The target is ribosome association toxin RatA, from Pseudomonadota.

Target sequence: MLLHKNLTIKASPQQVFDYWADFRHFQKFIPIIERIDILDDRRSRWIIHAPLSHRVTFESLITTFEPGKNLVWESRHADGFARGDLRLTESGENTHVELDFEYTLHRGWMRNIAQLVSHFGFPSLAFDHGLARIKEEIEKGNL

Starting binder: SKEEETARIEKQLEDFIRFFRKFERIIPKDSEKGSKNLKALIAMLELLLRMLRENPEGFEERAERAMEEVLAQ

Computed backbone of the complex, before any changes:
């Protein structure tokens, strides 16, 4: 599954980057995330507990860290893979954000459910909701 | 075992339904298309759960067929 999103945030690229690079902000806006623990400059531990009904713990690794420009992170688990790629460009006093997000779920029955979920547009809807909340929080802090 | 697998699938469907119902409370009411699609997704999951509970044998094949009808739209 691959999602492409873009938006403009009324803040500098560095402000957007710094906010996003602290992954703990995501726990406020993404319902499946119970907690994110920062382990070091590149590693974090993510605790996910719905829709699978049990706590799934995985580590994420930042593979590209270019302040104000590009942040890439990846995670692998026995049940799947996920990758985020955040690209920031200056737009006057604002920032143009391009986000690519990719994930793969385990094959079999769960794959059929993932197709159904995707057919009804839930991943796109969930990402739009989360991005709107992140934009709001960053812009609020800029005031 | 087959019984353990059926119980696992039942729990997964229940957890998906619970998750999407929680998300339904978060989605802004002015997103009419998104709200309608989320309700349809929940209804489809509830149908699959009912199908499993009524007859667990051959559930995956019947469920796949039902989902294919929706995906063909």

Every structure and every verdict on binding here comes from computation, not experiment.

## Round 1: Positions 23, 26 and 37

What happens when the binder takes F23L, I26V and N37S? The trio is predicted to weaken binding and is dropped. Phe23 had rested on RatA's Pro31, Phe122 and Ala126, and Ile26 on its His129. Smaller side chains may cover that patch poorly, but the variant cannot be placed reliably.

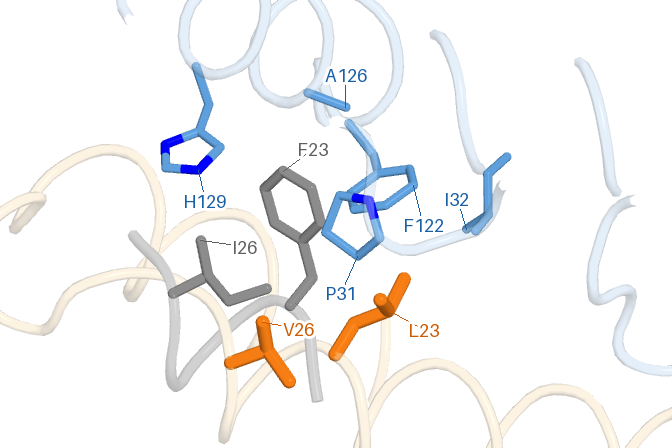
F23L and I26V near RatA's Pro31, Phe122 and His129, with old side chains gray, new ones orange and target residues blue. The close-ups each come from a single predicted structure, whose polar contacts are dashed; a bond that most other predictions lack is treated as absent in the text.

## Round 2: Position 45

Does L45F alone make a difference? Predicted binding stays about level, so the parent sequence stands. In the binder's second helix, leucine only grazes RatA's Ile113 and Leu116. Phenylalanine packs against both and Val117, yet the extra contact brings no clear gain.

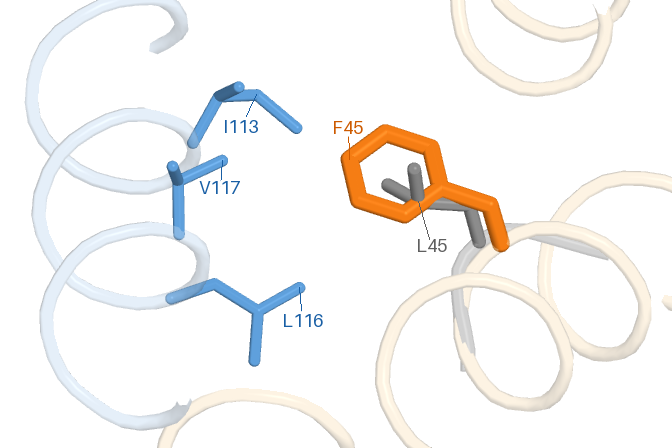
L45F beside RatA's Ile113, Leu116 and Val117.

## Round 3: Positions 16 and 27

What about F16A with I27Y? Predicted binding hardly changes, and neither is kept. Ala16 gives up the ring's packing on RatA's Pro51, Met110 and Ile113, while Tyr27 meets its Leu125 as isoleucine did. Either Phe16 is dispensable or the substitutions offset each other.

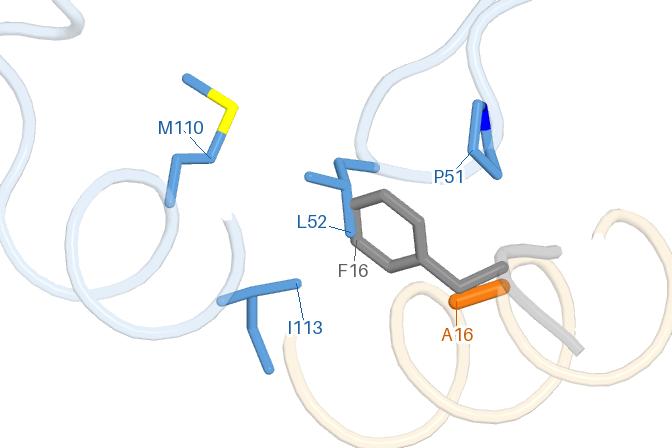
F16A beside RatA's Pro51, Met110 and Ile113.

## Round 4: Positions 23, 27 and 45

How do I27Y and L45F fare alongside F23Q? Together they are predicted to strengthen binding, giving a new parent sequence. Tyr27 now spreads from its loop across RatA's Phe122, Leu125, Ala126 and His129, while Gln23 retains only Phe122. Removing the ring at 23 may make room for the tyrosine, though no variant tests F23Q alone.

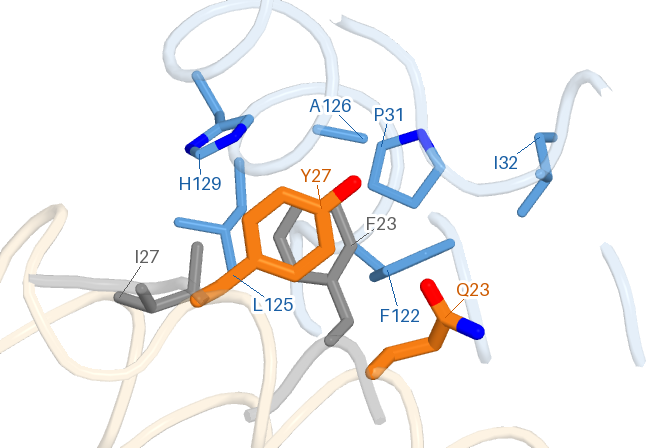
I27Y and F23Q near RatA's Phe122, Leu125, Ala126 and His129.

## Round 5: Positions 9 and 71

Where do I9L and L71R take us? To stronger predicted binding, so both carry forward. Leu9 settles on RatA's Trp109, which Ile9 no longer held steadily, and the binder's Gln12 gains a hydrogen bond to that tryptophan. Arg71 keeps leucine's target partners, Gln115 and His119, and may suit their polarity better. Either substitution could be responsible.

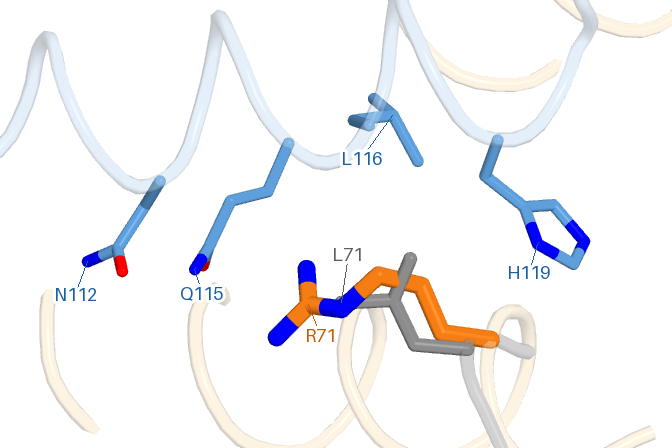
L71R beside RatA's Gln115 and His119.

## Round 6: Positions 16, 48, 60 and 64

What would you expect from F16M, L48I, E60D and E64S? This set is predicted to weaken binding and is discarded. Met16 loses RatA's Met110, Ser64 only brushes its Asn112, and the binder's Gln12 loses its hydrogen bond. Several modest losses may add up.

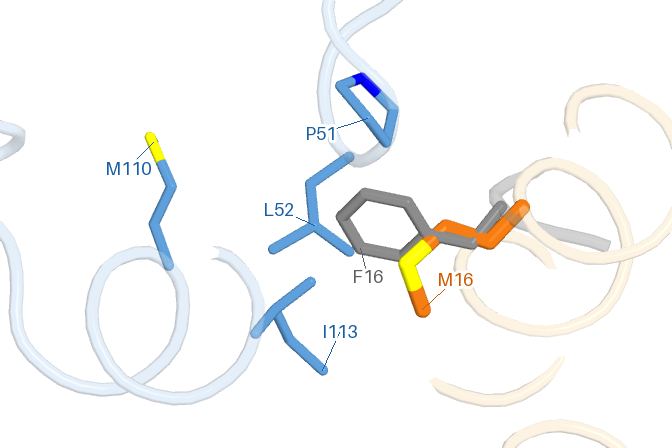
F16M near RatA's Pro51, Leu52, Met110 and Ile113.

## Round 7: Positions 27 and 45

And if we combine Y27A with F45W? Predicted binding weakens sharply, and the parent sequence stays. No dependable complex emerges, so we must infer why: alanine probably cannot span RatA's surface from Phe122 to His129, and tryptophan may crowd its Ile113 and Val117.

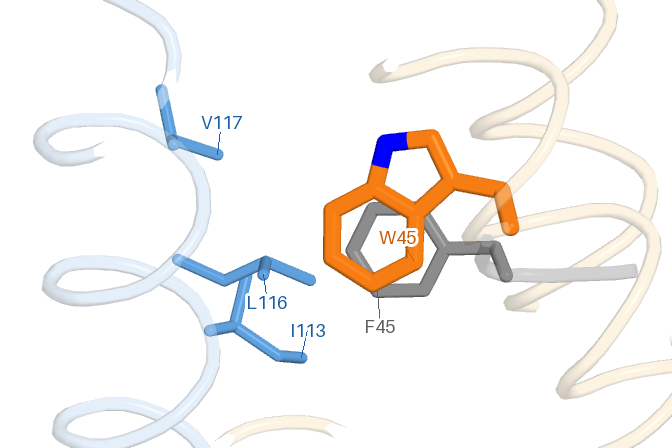
F45W beside RatA's Ile113, Leu116 and Val117.

## Round 8: Positions 19 and 71

How does the binder respond to F19V and R71S? The pair is predicted to weaken binding greatly and is set aside. Phe19 had nestled against RatA's Ile32, Pro51 and Phe122, and Arg71 against its Gln115 and His119. The shorter replacements may fail to reach, although their placement is uncertain.

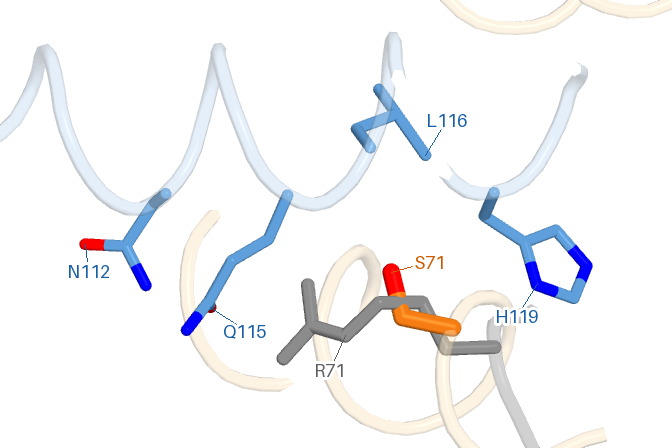
R71S near RatA's Gln115 and His119.

## Round 9: Positions 16, 44, 48 and 60

What comes of F16A, M44V, L48M and E60P? They are predicted to strengthen binding, and all four join the parent sequence. Ala16 forms a backbone-to-backbone hydrogen bond with RatA's Pro51, perhaps because a small side chain lets that loop approach. Val44 keeps the target's Leu116 and adds Phe120, whose backbone now hydrogen-bonds to the binder's Asn37. Met48 and Pro60 make little or no contact. F16A brought no gain in round 3's pairing, so we cannot credit it alone.

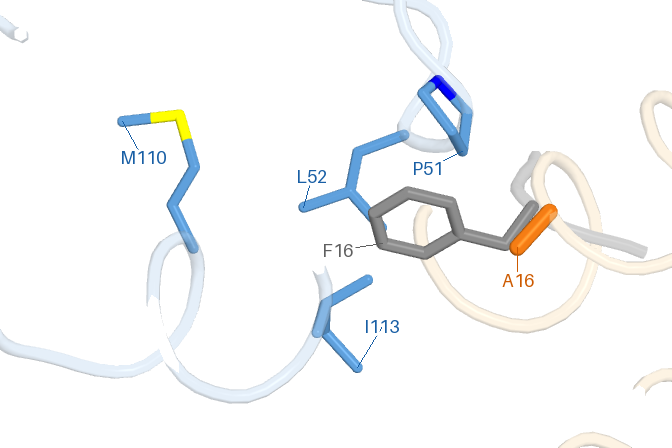
F16A with RatA's Pro51, Leu52, Met110 and Ile113.

## Round 10: Position 15

Does D15S matter on its own? Yes, it is predicted to strengthen binding, and it is retained. Asp15 lay against RatA's Ser53, whereas Ser15 hydrogen-bonds to the backbone of its Pro51. A hydroxyl can donate a hydrogen bond to a carbonyl and a charged carboxylate cannot, which plausibly explains the gain.

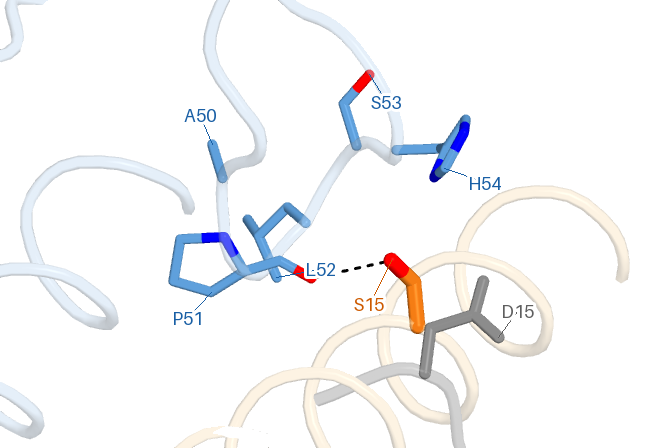
D15S beside RatA's loop from Ala50 to His54.

## Round 11: Positions 12, 16, 19 and 23

What do Q12M, A16G, F19M and Q23R do together? They are predicted to weaken binding severely, and none survives. With no trustworthy arrangement to inspect, we have only suspects. Methionine cannot reproduce Gln12's hydrogen bond to RatA's Trp109, glycine may loosen the binder's first helix, and position 19 loses a well-packed ring.

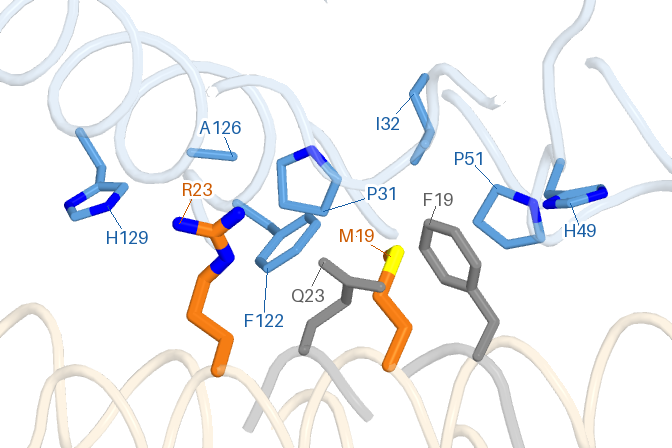
F19M and Q23R near RatA's Ile32, Pro51 and Phe122.

## Round 12: Position 28

What is the effect of P28G? Predicted binding is essentially unchanged, and proline stays. Neither residue at this binder loop position touches RatA steadily. Elsewhere, Tyr27 gains the target's Pro31 and the binder's Asn37 loses its hydrogen bond, with little net consequence.

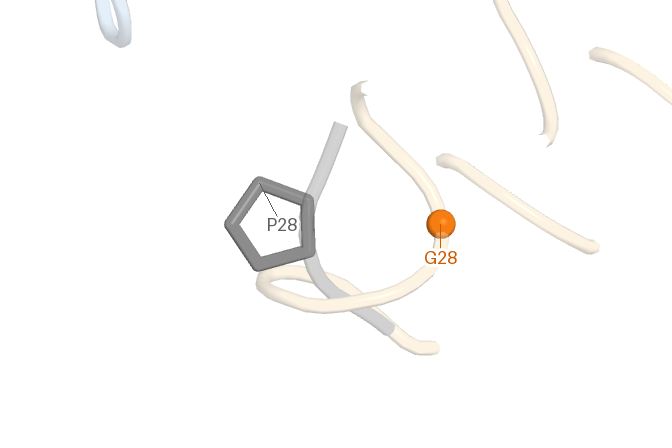
P28G, with the old binder laid onto the new pose and no target residue near enough to draw.

## Round 13: Positions 19, 22, 41 and 71

How about F19E, K22V, L41M and R71F? Predicted binding becomes far weaker, so the set is rejected. The variant finds no convincing fit. Glu19 would put a charge near RatA's nonpolar Ile32, Pro51 and Phe122, a likely cost, though the other substitutions may contribute.

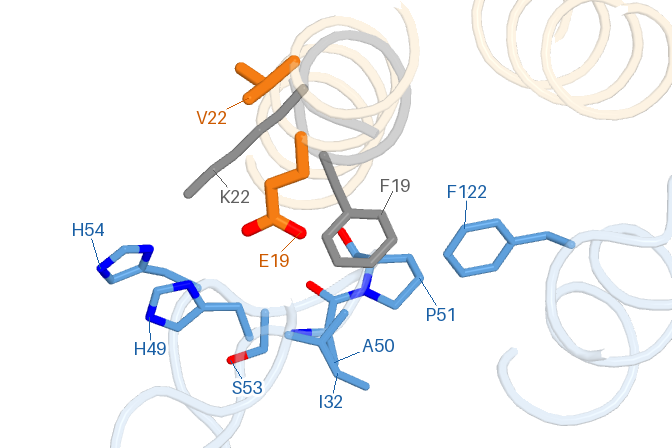
F19E and K22V, laid onto the earlier design's pose, near RatA's Ile32, His49, Pro51 and Phe122.

## Round 14: Positions 19, 63, 64 and 70

Which way do F19N, A63L, E64P and V70D move things? They are predicted to weaken binding markedly and are left behind, with the bound arrangement unresolved. Asn19 removes the aromatic ring, Pro64 may distort the binder's third helix, and Asp70 would bring charge to RatA's Leu116 and Phe120.

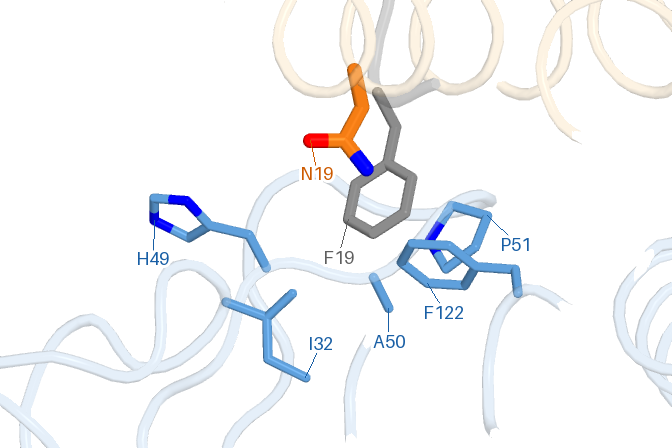
F19N, laid onto the earlier design's pose, near RatA's Ile32, Pro51 and Phe122.

## Round 15: Positions 12, 44 and 45

What follows from Q12R, V44I and F45Y? A steep weakening of predicted binding, which leaves the parent sequence in place. Arg12 hydrogen-bonds to RatA's His54 and Tyr45 to its Pro51 backbone. But Ser15 loses its own bond to that proline, position 45 leaves the target's Ile113 and Val117, and binder positions 9, 12 and 13 release the target's Trp109. The new hydrogen bonds apparently cannot repay those losses.

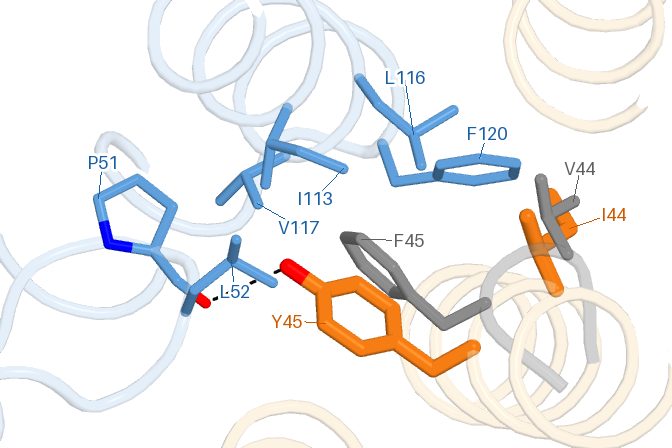
F45Y and V44I near RatA's Pro51, Ile113, Val117 and Phe120.

## Round 16: Position 41

What does L41A do by itself? It is predicted to weaken binding drastically and is not adopted. Leu41 spans RatA's Leu116, Val117 and Phe120, while alanine reaches only Phe120. The binder's Gln12 and Leu13 also lose the target's Trp109, suggesting that this leucine helps seat the whole interface.

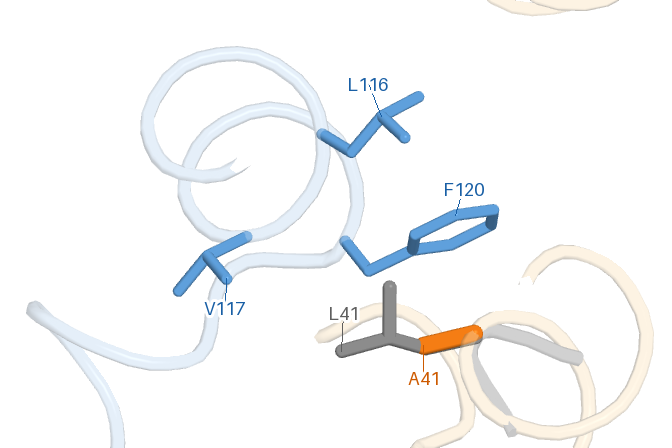
L41A beside RatA's Leu116, Val117 and Phe120.

## What does RatA want from a binder?

The best design is the parent sequence from round 10, predicted to bind far more strongly than the start. It carries I9L, D15S, F16A, F23Q, I27Y, M44V, L45F, L48M, E60P and L71R.

Final binder: SKEEETARLEKQLESAIRFFRKQERIYPKDSEKGSKNLKALIAVFELMLRMLRENPEGFPERAERAMEEVRAQ

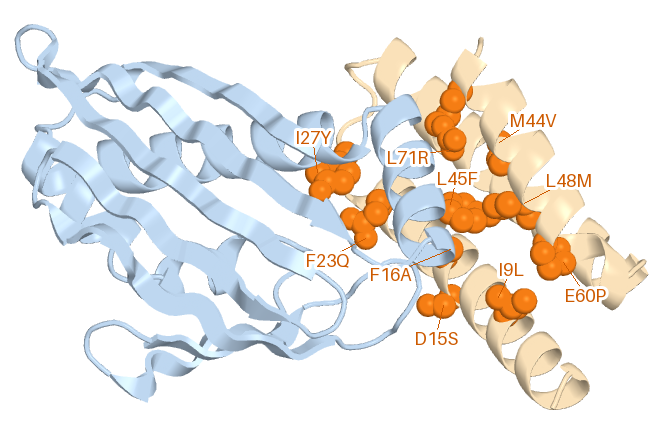
The final complex, with RatA pale blue, the binder pale orange and side chains that differ from the start as orange spheres.

The predictions favor hydrophobic cover for RatA's Ile113, Leu116, Val117 and Phe120. The binder supplies it through Leu41, the clearest single requirement, with Val44, Phe45 and Val70. Its Leu9, Leu13, Phe59 and Met67 surround the target's Trp109, where Gln12 adds a hydrogen bond.

Beside RatA's Pro51, they favor small binder residues that hydrogen-bond to the backbone: Ser15 and, less certainly, Ala16. Aromatic rings at binder positions 19 and 27, glutamine at 23 and a long polar side chain at 71 also appear favorable, though that evidence comes from combined substitutions.

The predictions argue against shrinking the binder's Leu41 and, more tentatively, against removing its rings at 19 or 27, placing charge on nonpolar patches, or trading established packing for new hydrogen bonds.